# Fitting a nanobody to the helices and loops of a PcfJ domain protein

A surface that mixes charged and oily side chains is an awkward thing to bind. Covering the oily parts is favorable, but every polar group buried alongside them gives up water and needs a new partner. That is the problem at this site on a PcfJ domain-containing protein from Alistipes, where glutamates, arginines, leucines and a proline share a stretch of helices and loops.

The target sequence, which may be a single domain of the protein: MRKEDLQRKMQQAQAAEEQFRELKSRFFGISFADGTIRVRVLQSVAEHLLEGELMHHCVFTNNYYARPESLILTAQIGEQHIETIEVSLETFQIVQSRGVCNRPTAYHDRIIGLVEQNMEQIRRCASA

The starting nanobody (VHH): EVQLVESGGGLVQAGGSLRLSCVASGITLDSSPLAWYRQPPGNERDWVATIVRGVTNYADSVKGRFTVSRDNAKNTLYLQMNSLEPEDTATYYCWDSYHFIWGQGTLVTVSS

Folding the sequences together gives this model.
């Protein structure tokens, strides 16, 4: 990405942070792990931008941070981002889980299982 | 009790316009983030637009054609839909993001 394009996206992200917090802050701090893989809720629009940049997908440019029904999580092993997960806050189901360039990884089934096993935590925060 | 009631749907020719209404009760428009969604026949519900404290965001497919607005005196959220295309055919729903409630929906059919 050219430096000017990144600067523009960072300014866009900063401008959206307050609205994002109003939509999603009840879910901040949600994190769960299976010993190796940690999954956590993205807590800022800037994190959506970073996730899209690291993973070469459109999570930021498709405005998921502004979609009330979309909760975006990242799956990591150490500092390595493995997959980006979308959970529906309407149905509490996984909409998609994608690795770099929108491809699933070797960890895909484990990530799906881990998110499904912890969905009630997400559901409870939506009801609080 | 919080309720959202949509209206204004109907049959319209491609290129035409409609304005949908969503009347909120039990909340003011400034107290909850609100959104419009649509569910095309046989498909999943898709996000259309969000309004949070007067700031709006739109799905790319409707940007420049649809406008979300509110009338505080009537506690009503509007969706102005212009340059309608057959692909806009769907049941349109209001969503309250704080209370996690839907309206009942209003059907829009765009004929070619």
């Amino acid at each position: 990405m050219r430096k000017e394009d990144l600067q523009r996206k960072m300014q866009q992200a900063q401008a959206a942070e307050e609205q994002f917090r109003e939509l999603k802050s009840r879910f901040f701090g949600i994190s769960f792990a299976d010993g190796t893989i940690r999954v956590r809720v993205l807590q800022s629009v800037a994190e959506h931008l970073l996730e899209g940049e690291l993973m070469h997908h459109c999570v930021f440019t498709n405005n998921y941070y502004a979609r009330p029904e979309s909760l975006i999580l990242t799956a990591q092993i150490g500092e390595q981002h493995i997959e980006t997960i979308e959970v529906s806050l309407e149905t509490f189901q996984i909409v998609q889980s994608r690795g770099v360039c929108n491809r699933p990884t070797a960890y895909h089934d484990r990530i799906i299982g881990l998110v499904e096993q912890n969905m009630e935590q997400i559901r409870r925060c939506a009801s609080a | 009790e919080v309720q959202l009631v949509e209206s204004g749907g109907g049959l319209v020719q491609a290129g035409g316009s409609l304005r949908l209404s969503c009347v909120a009760s039990g909340i003011t428009l400034d107290s909850s983030p609100l959104a419009w969604y649509r569910q095309p026949p046989g498909n999943e519900r898709d996000w259309v637009a969000t309004i949070v404290r007067g700031v709006t965001n739109y799905a790319d497919s409707v940007k420049g054609r649809f406008t979300v607005s509110r009338d505080n005196a009537k506690n009503t959220l509007y969706l102005q839909m212009n340059s309608l295309e057959p692909e806009d055919t769907a049941t349109y729903y209001c969503w309250d993001s704080y209370h996690f409630i839907w309206g009942q929906g209003t059907l829009v059919t765009v004929s070619s």

Every structure here is predicted, and every binding outcome is computed from those structures rather than measured. Numbering is sequential along each chain, with no antibody scheme applied. Each mutant carries one or two nanobody swaps and is compared with the incumbent, the best design so far.

## P33->F and V55->T

The predicted effect of P33->F with V55->T is reduced target engagement. In the starting design, P33 in CDR1 rests against target L23, and V55 in CDR2 against target Q19. The mutant cannot be placed reliably on the target, so its contacts cannot tell us which swap is responsible.

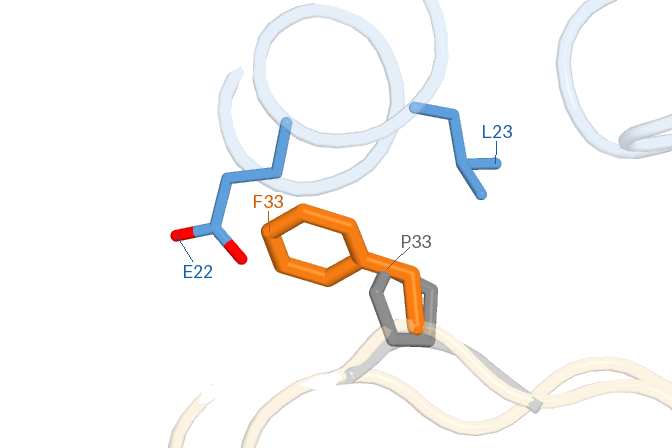
P33->F near target E22 and L23, with the old side chain in gray, the new one in orange and target residues in blue. In every panel, a dashed line is a polar contact in that particular model; the discussion ignores those that don't recur across predictions.

## P33->F

On its own, P33->F seems to hurt predicted binding. Again the docking is uncertain, so this swap alone is enough to unsettle the model. Proline is compact and stiffens its loop, and a phenyl ring may need more room than target L23 leaves.

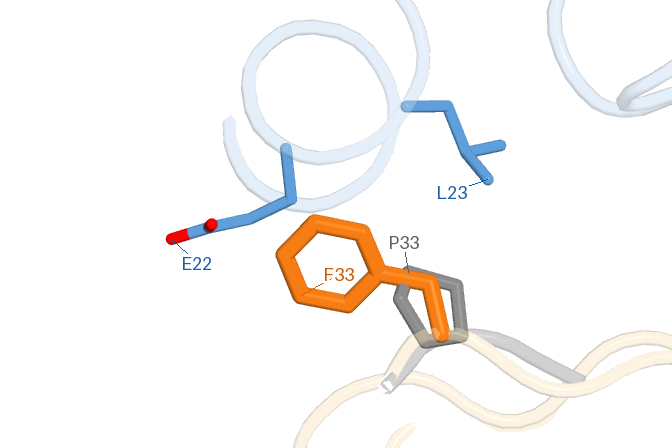
P33->F beside target E22 and L23.

## Y98->R

The computed outcome of Y98->R is essentially no change. In CDR3, Y98 hydrogen bonds to target R26 through its backbone, whereas the arginine only grazes target E22 and R26. Neither side chain appears to contribute much here, and the starting design stays.

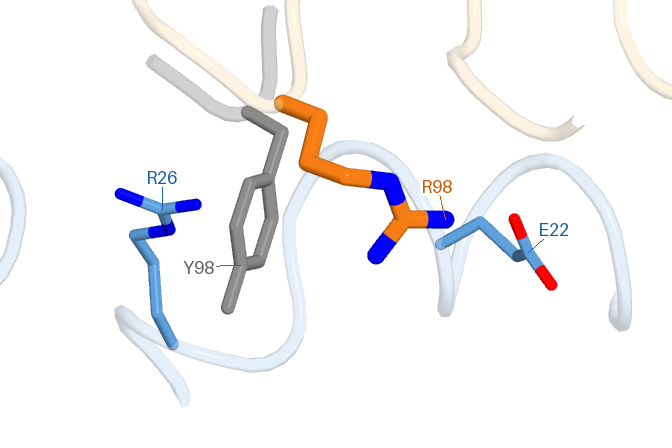
Y98->R with target E22 and R26.

## A35->F and T50->L

Modelled engagement falls with A35->F and T50->L. A35 in CDR1 sits against target P68, while T50 in CDR2 touches target L23 and hydrogen bonds to the backbone of target A66. The swaps add bulk and remove a hydroxyl, and either could explain why no dependable complex emerges.

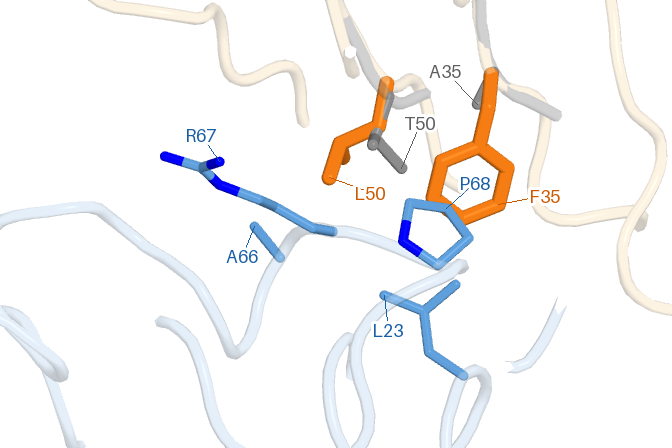
T50->L and A35->F laid onto the earlier design's pose, with target L23, A66, R67 and P68.

## V55->S and F100->R

V55->S with F100->R is predicted to help a great deal. Where V55 simply leaned on target Q19, S55 hydrogen bonds to it through its own backbone. In CDR3, F100 lay against target R26, F27 and A126. R100 instead hydrogen bonds to the backbone of target L89 and E90 and rests on target F92. Arginine's long reach and hydrogen bond donors plausibly suit the carbonyls of that loop.

Elsewhere, nanobody Y58 gains a backbone hydrogen bond to target N63, and W102 a hydrogen bond to target E90. Nanobody Y37 loses its bond to the side chain of target E69, T50 its contact with target L23, and Y98 its bond to target R26. Neither swap can claim sole credit, and both enter the new incumbent.

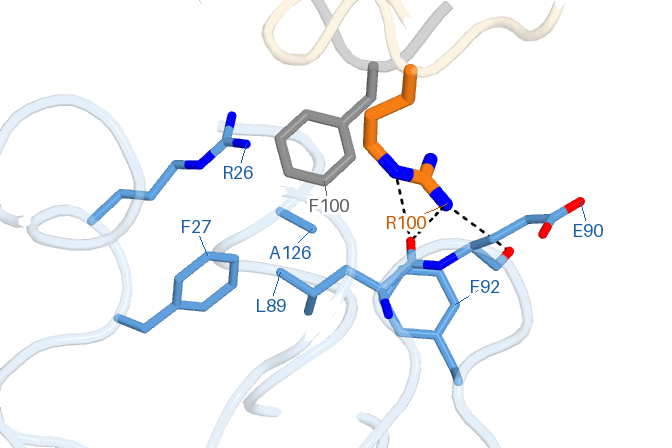
F100->R among target R26, F27, L89, E90, F92 and A126.

## T50->I and R100->K

The outcome of T50->I with R100->K is a loss in predicted engagement. I50 touches target L23 and P68 but cannot make threonine's hydrogen bond to target A66. K100 keeps the positive charge, yet leaves the target's L89 loop and only brushes target A126.

Framework R45 also loses its salt bridge to target E90, and the links from nanobody Y37 to the target E69 backbone and from Y58 to target N63 disappear. Added oily contact apparently does not repay these polar losses.

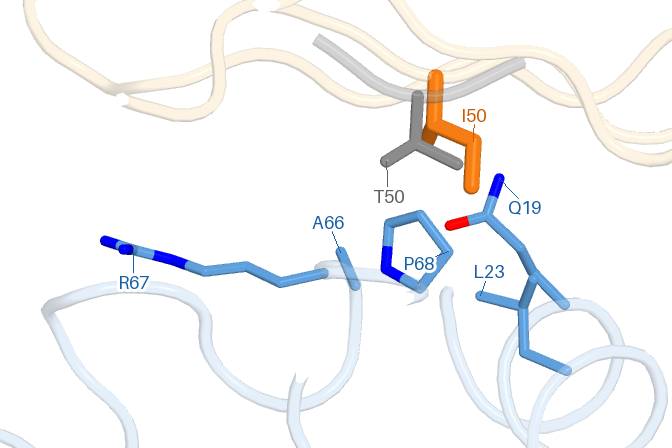
T50->I with target Q19, L23, A66, R67 and P68.

## T50->M and R100->F

Computed engagement drops sharply with T50->M and R100->F. Both swaps remove side chains that hydrogen bond to the target backbone, at A66 and at L89 and E90 respectively. The mutant finds no convincing orientation, although the starting design accommodated F100.

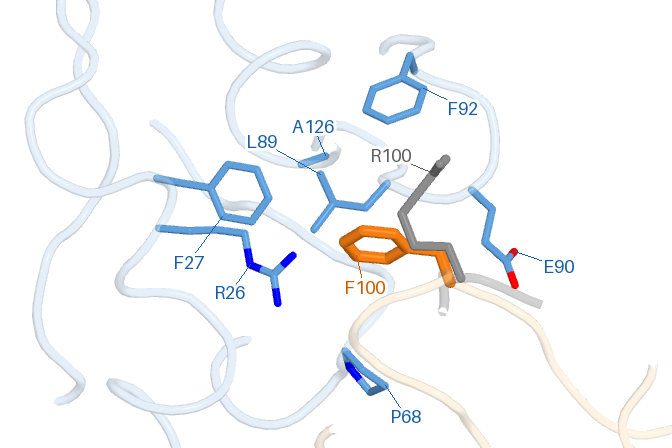
R100->F with target R26, F27, P68, L89, E90, F92 and A126.

## T56->Y and W95->M

T56->Y with W95->M seems to help predicted binding. In CDR2, T56 skimmed target Q19, and Y56 makes no consistent contact. In CDR3, W95 lay against target P68, while M95 reaches both P68 and E69. Nanobody W102 loses its hydrogen bond to target E90.

Flexible methionine may follow this loop better than a rigid indole, though an indirect effect of the tyrosine remains possible. Both swaps are carried forward.

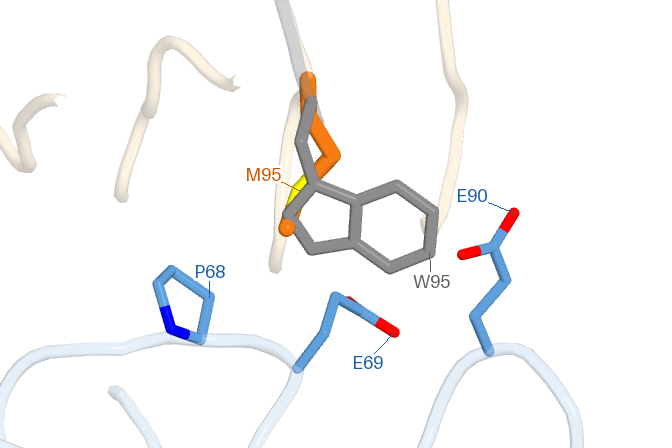
W95->M against target P68, E69 and E90.

## V52->I

The modelled outcome of V52->I is a loss. V52 in CDR2 nestles among Q19, E22 and L23 on a target helix, and isoleucine keeps Q19 and L23 but loses E22. One extra carbon reduces the contact, which suggests that valine already fills the space well.

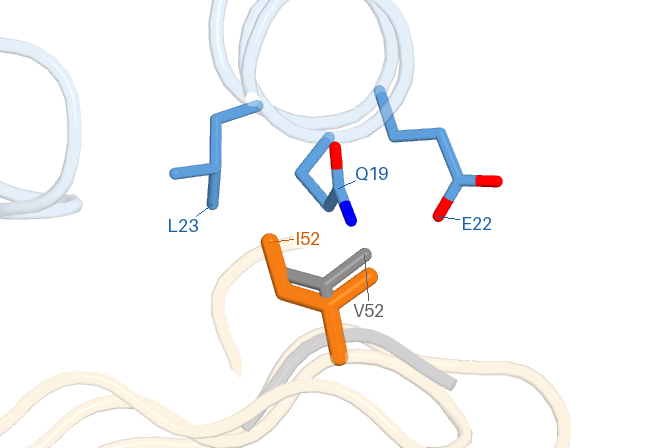
V52->I with target Q19, E22 and L23.

## P33->M and A35->F

Predicted engagement is greatly reduced by P33->M with A35->F. Both enlarge small CDR1 residues that sit directly against the target, at L23 and P68 respectively. The model offers no trustworthy complex, so crowding is a reasonable but unconfirmed explanation.

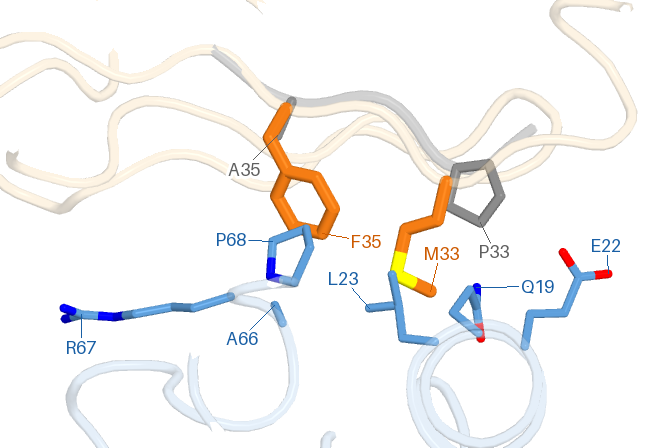
P33->M and A35->F laid onto the earlier design's pose, with target Q19, E22, L23, A66, R67 and P68.

## T50->W

T50->W seems to hurt badly in the prediction. In the incumbent, T50 hydrogen bonds to the target A66 backbone and touches target P68. Tryptophan replaces the hydroxyl with a large ring system, and the binding mode becomes uncertain. This lone swap shows that position 50 is sensitive in its own right.

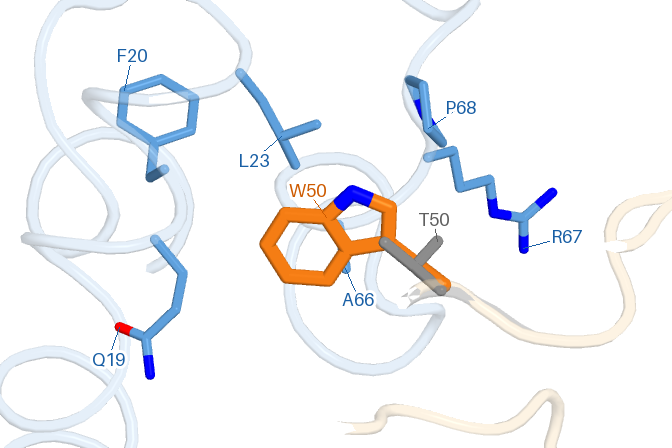
T50->W laid onto the earlier design's pose, with target Q19, F20, L23, A66, R67 and P68.

## R53->S and S97->N

The computed outcome of R53->S with S97->N is a large loss. R53 in CDR2 lies along target E22 and forms a salt bridge with it, whereas serine keeps only a hydrogen bond. In CDR3, N97 adds target L23 to the P68 contact that S97 made. Meanwhile, nanobody R100 comes close to target R26.

Less coverage of the helix, an amide beside a leucine and repulsion between the arginines could each contribute.

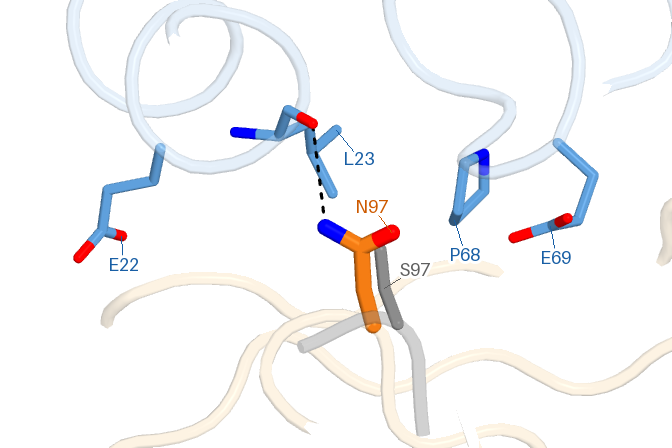
S97->N with target E22, L23, P68 and E69.

## T50->V and R53->W

Modelled engagement falls steeply with T50->V and R53->W, and the mutant has no reliable placement. Valine is nearly threonine's shape but cannot hydrogen bond to target A66. Tryptophan puts a rigid ring where arginine paired with target E22, so the missing hydroxyl is only one suspect.

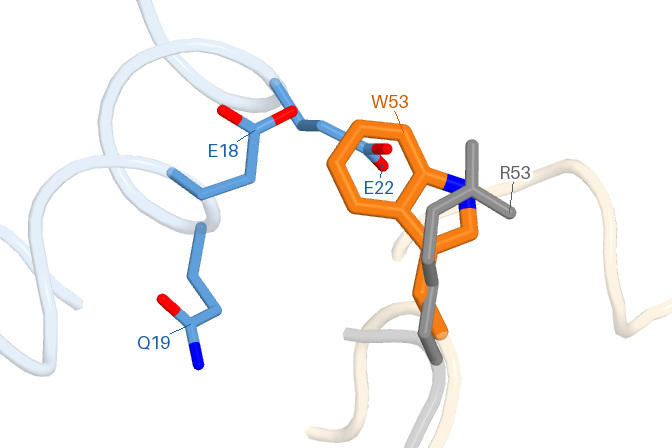
R53->W laid onto the earlier design's pose, with target E18, Q19 and E22.

## T50->D and Y98->L

T50->D with Y98->L is predicted to hurt severely. Y98 has only a glancing contact with target R26, which makes position 50 the likelier cause. Aspartate is polar, but when charged it cannot donate a hydrogen bond to the target A66 carbonyl, and it is costly to bury. The docking is too uncertain to check this reading.

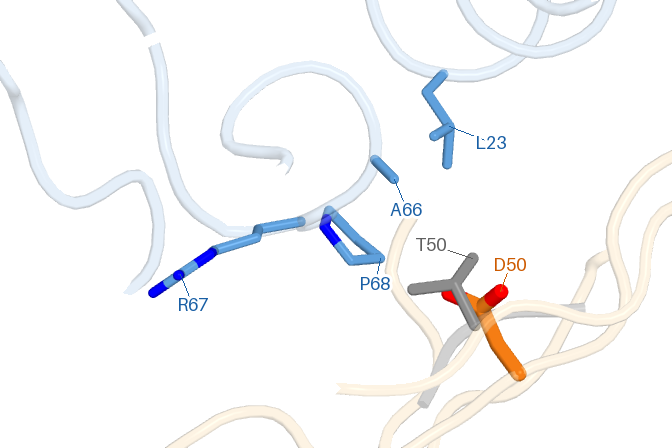
T50->D laid onto the earlier design's pose, with target L23, A66, R67 and P68.

## R53->M and Y98->R

The outcome of R53->M with Y98->R is an improvement in predicted engagement. M53 gives up the salt bridge to target E22 but lies against both E18 and E22. R98, like the tyrosine before it, only grazes target R26.

An exposed salt bridge is often worth little, and methionine may do better by covering the glutamates' carbon stems. Y98->R was neutral earlier, which points toward M53, but that was in a different background. Both swaps join the incumbent.

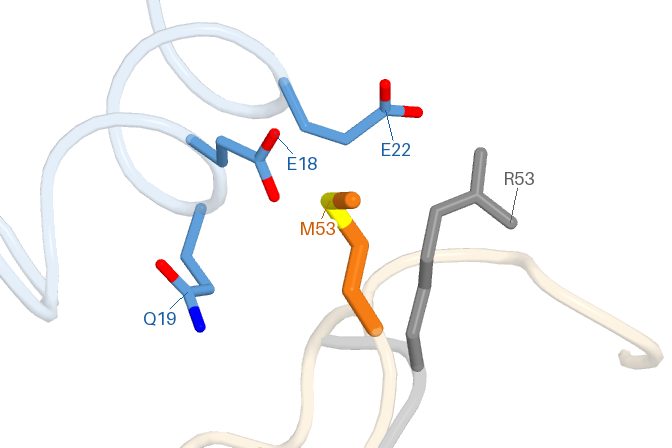
R53->M along target E18, Q19 and E22.

## N57->F

N57->F improves computed engagement. N57 in CDR2 touches only target A66, while phenylalanine also reaches target A16, Q19 and Y65. The ring appears to fill a largely nonpolar space between target helices, and this time the gain belongs to a single swap.

F57 is carried forward. In this new incumbent, nanobody R98 is also modelled in a salt bridge with target E22, and the S55 side chain hydrogen bonds to target Q19.

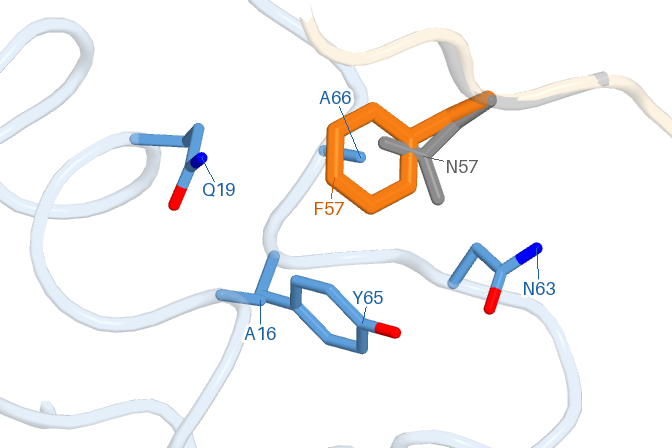
N57->F among target A16, Q19, N63, Y65 and A66.

## Y58->R and M95->P

Y58->R with M95->P seems to do heavy damage to predicted binding. In CDR2, R58 makes a backbone hydrogen bond to target N63, which Y58 by now only skims. P95, however, loses methionine's hold on target P68 and E69. Nanobody Y37 also slips off target P68, and R100 off target A126. Proline's short reach and constrained backbone are a plausible cause, though the swaps are not separated.

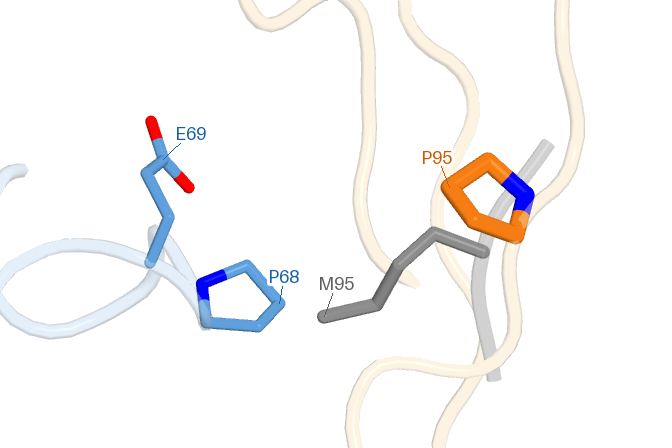
M95->P with target P68 and E69.

## S55->Q and R98->S

The modelled outcome of S55->Q with R98->S is a large loss. Q55 still touches target Q19 but lacks serine's hydrogen bond. S98 gives up the salt bridge to target E22 and makes only faint contact with target R26. Each swap removes a polar link to the same helix, so both may matter.

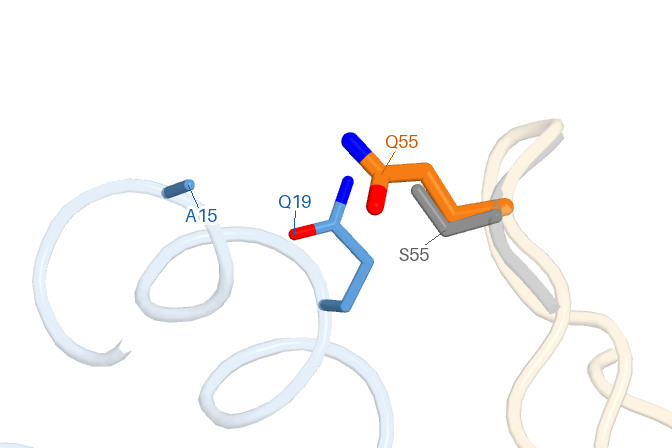
S55->Q beside target A15 and Q19.

## A35->L and R98->P

Predicted engagement is much reduced by A35->L with R98->P. Leucine adds bulk where alanine meets target P68, while proline removes the salt bridge to target E22 and constrains CDR3. With no credible complex to inspect, the blame cannot be divided.

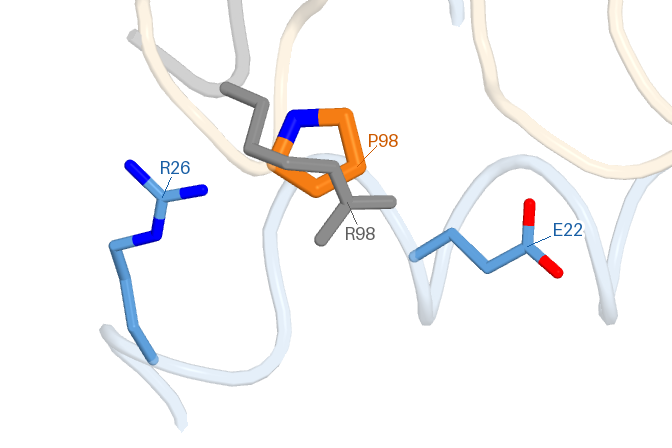
R98->P with target E22 and R26.

## What this target wants

The best design overall is the incumbent established by N57->F. It carries R53->M, V55->S, T56->Y, N57->F, W95->M, Y98->R and F100->R, has a confidently modelled interface, and is predicted to engage the target far better than the start.

Its sequence: EVQLVESGGGLVQAGGSLRLSCVASGITLDSSPLAWYRQPPGNERDWVATIVMGSYFYADSVKGRFTVSRDNAKNTLYLQMNSLEPEDTATYYCMDSRHRIWGQGTLVTVSS

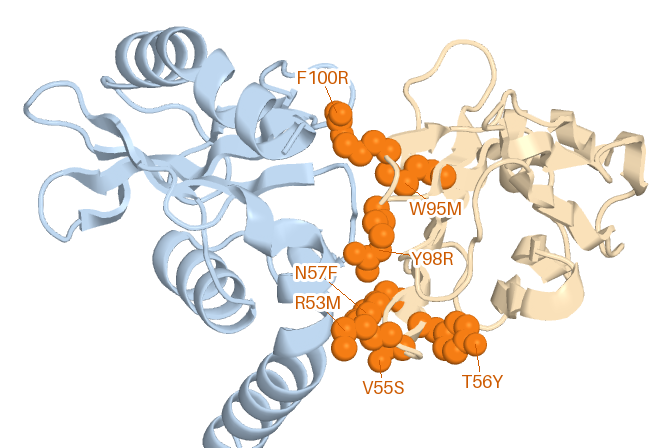
The final complex, with the target in pale blue, the nanobody in pale orange and side chains that differ from the start as orange spheres.

Near target L23, A66 and P68, the predictions favor small nanobody residues: P33, A35, V52 and T50, whose hydroxyl bonds to the target backbone. Every mutant that changed one of these fared worse, although only positions 33, 50 and 52 were tested alone. The best-supported place for added bulk is position 57, where an aromatic ring meets target A16, Q19, Y65 and A66.

The paired swaps suggest flexible, nonpolar methionines at 53 and 95, lying along the target's E18 and E22 and its P68 and E69 respectively. Around these, the models favor well-placed polar partners: S55 for target Q19, R98 for target E22 and R100 for the target L89 backbone. The framework contributes too, with Y37 bonding to the target E69 backbone, R45 pairing with target E90, and W47 and W102 adding surface contact.

On these predictions, avoid enlarging the small residues or giving up the hydroxyl at 50. Be wary as well of putting proline at 95 or 98, and of assuming that lysine can stand in for arginine at 100.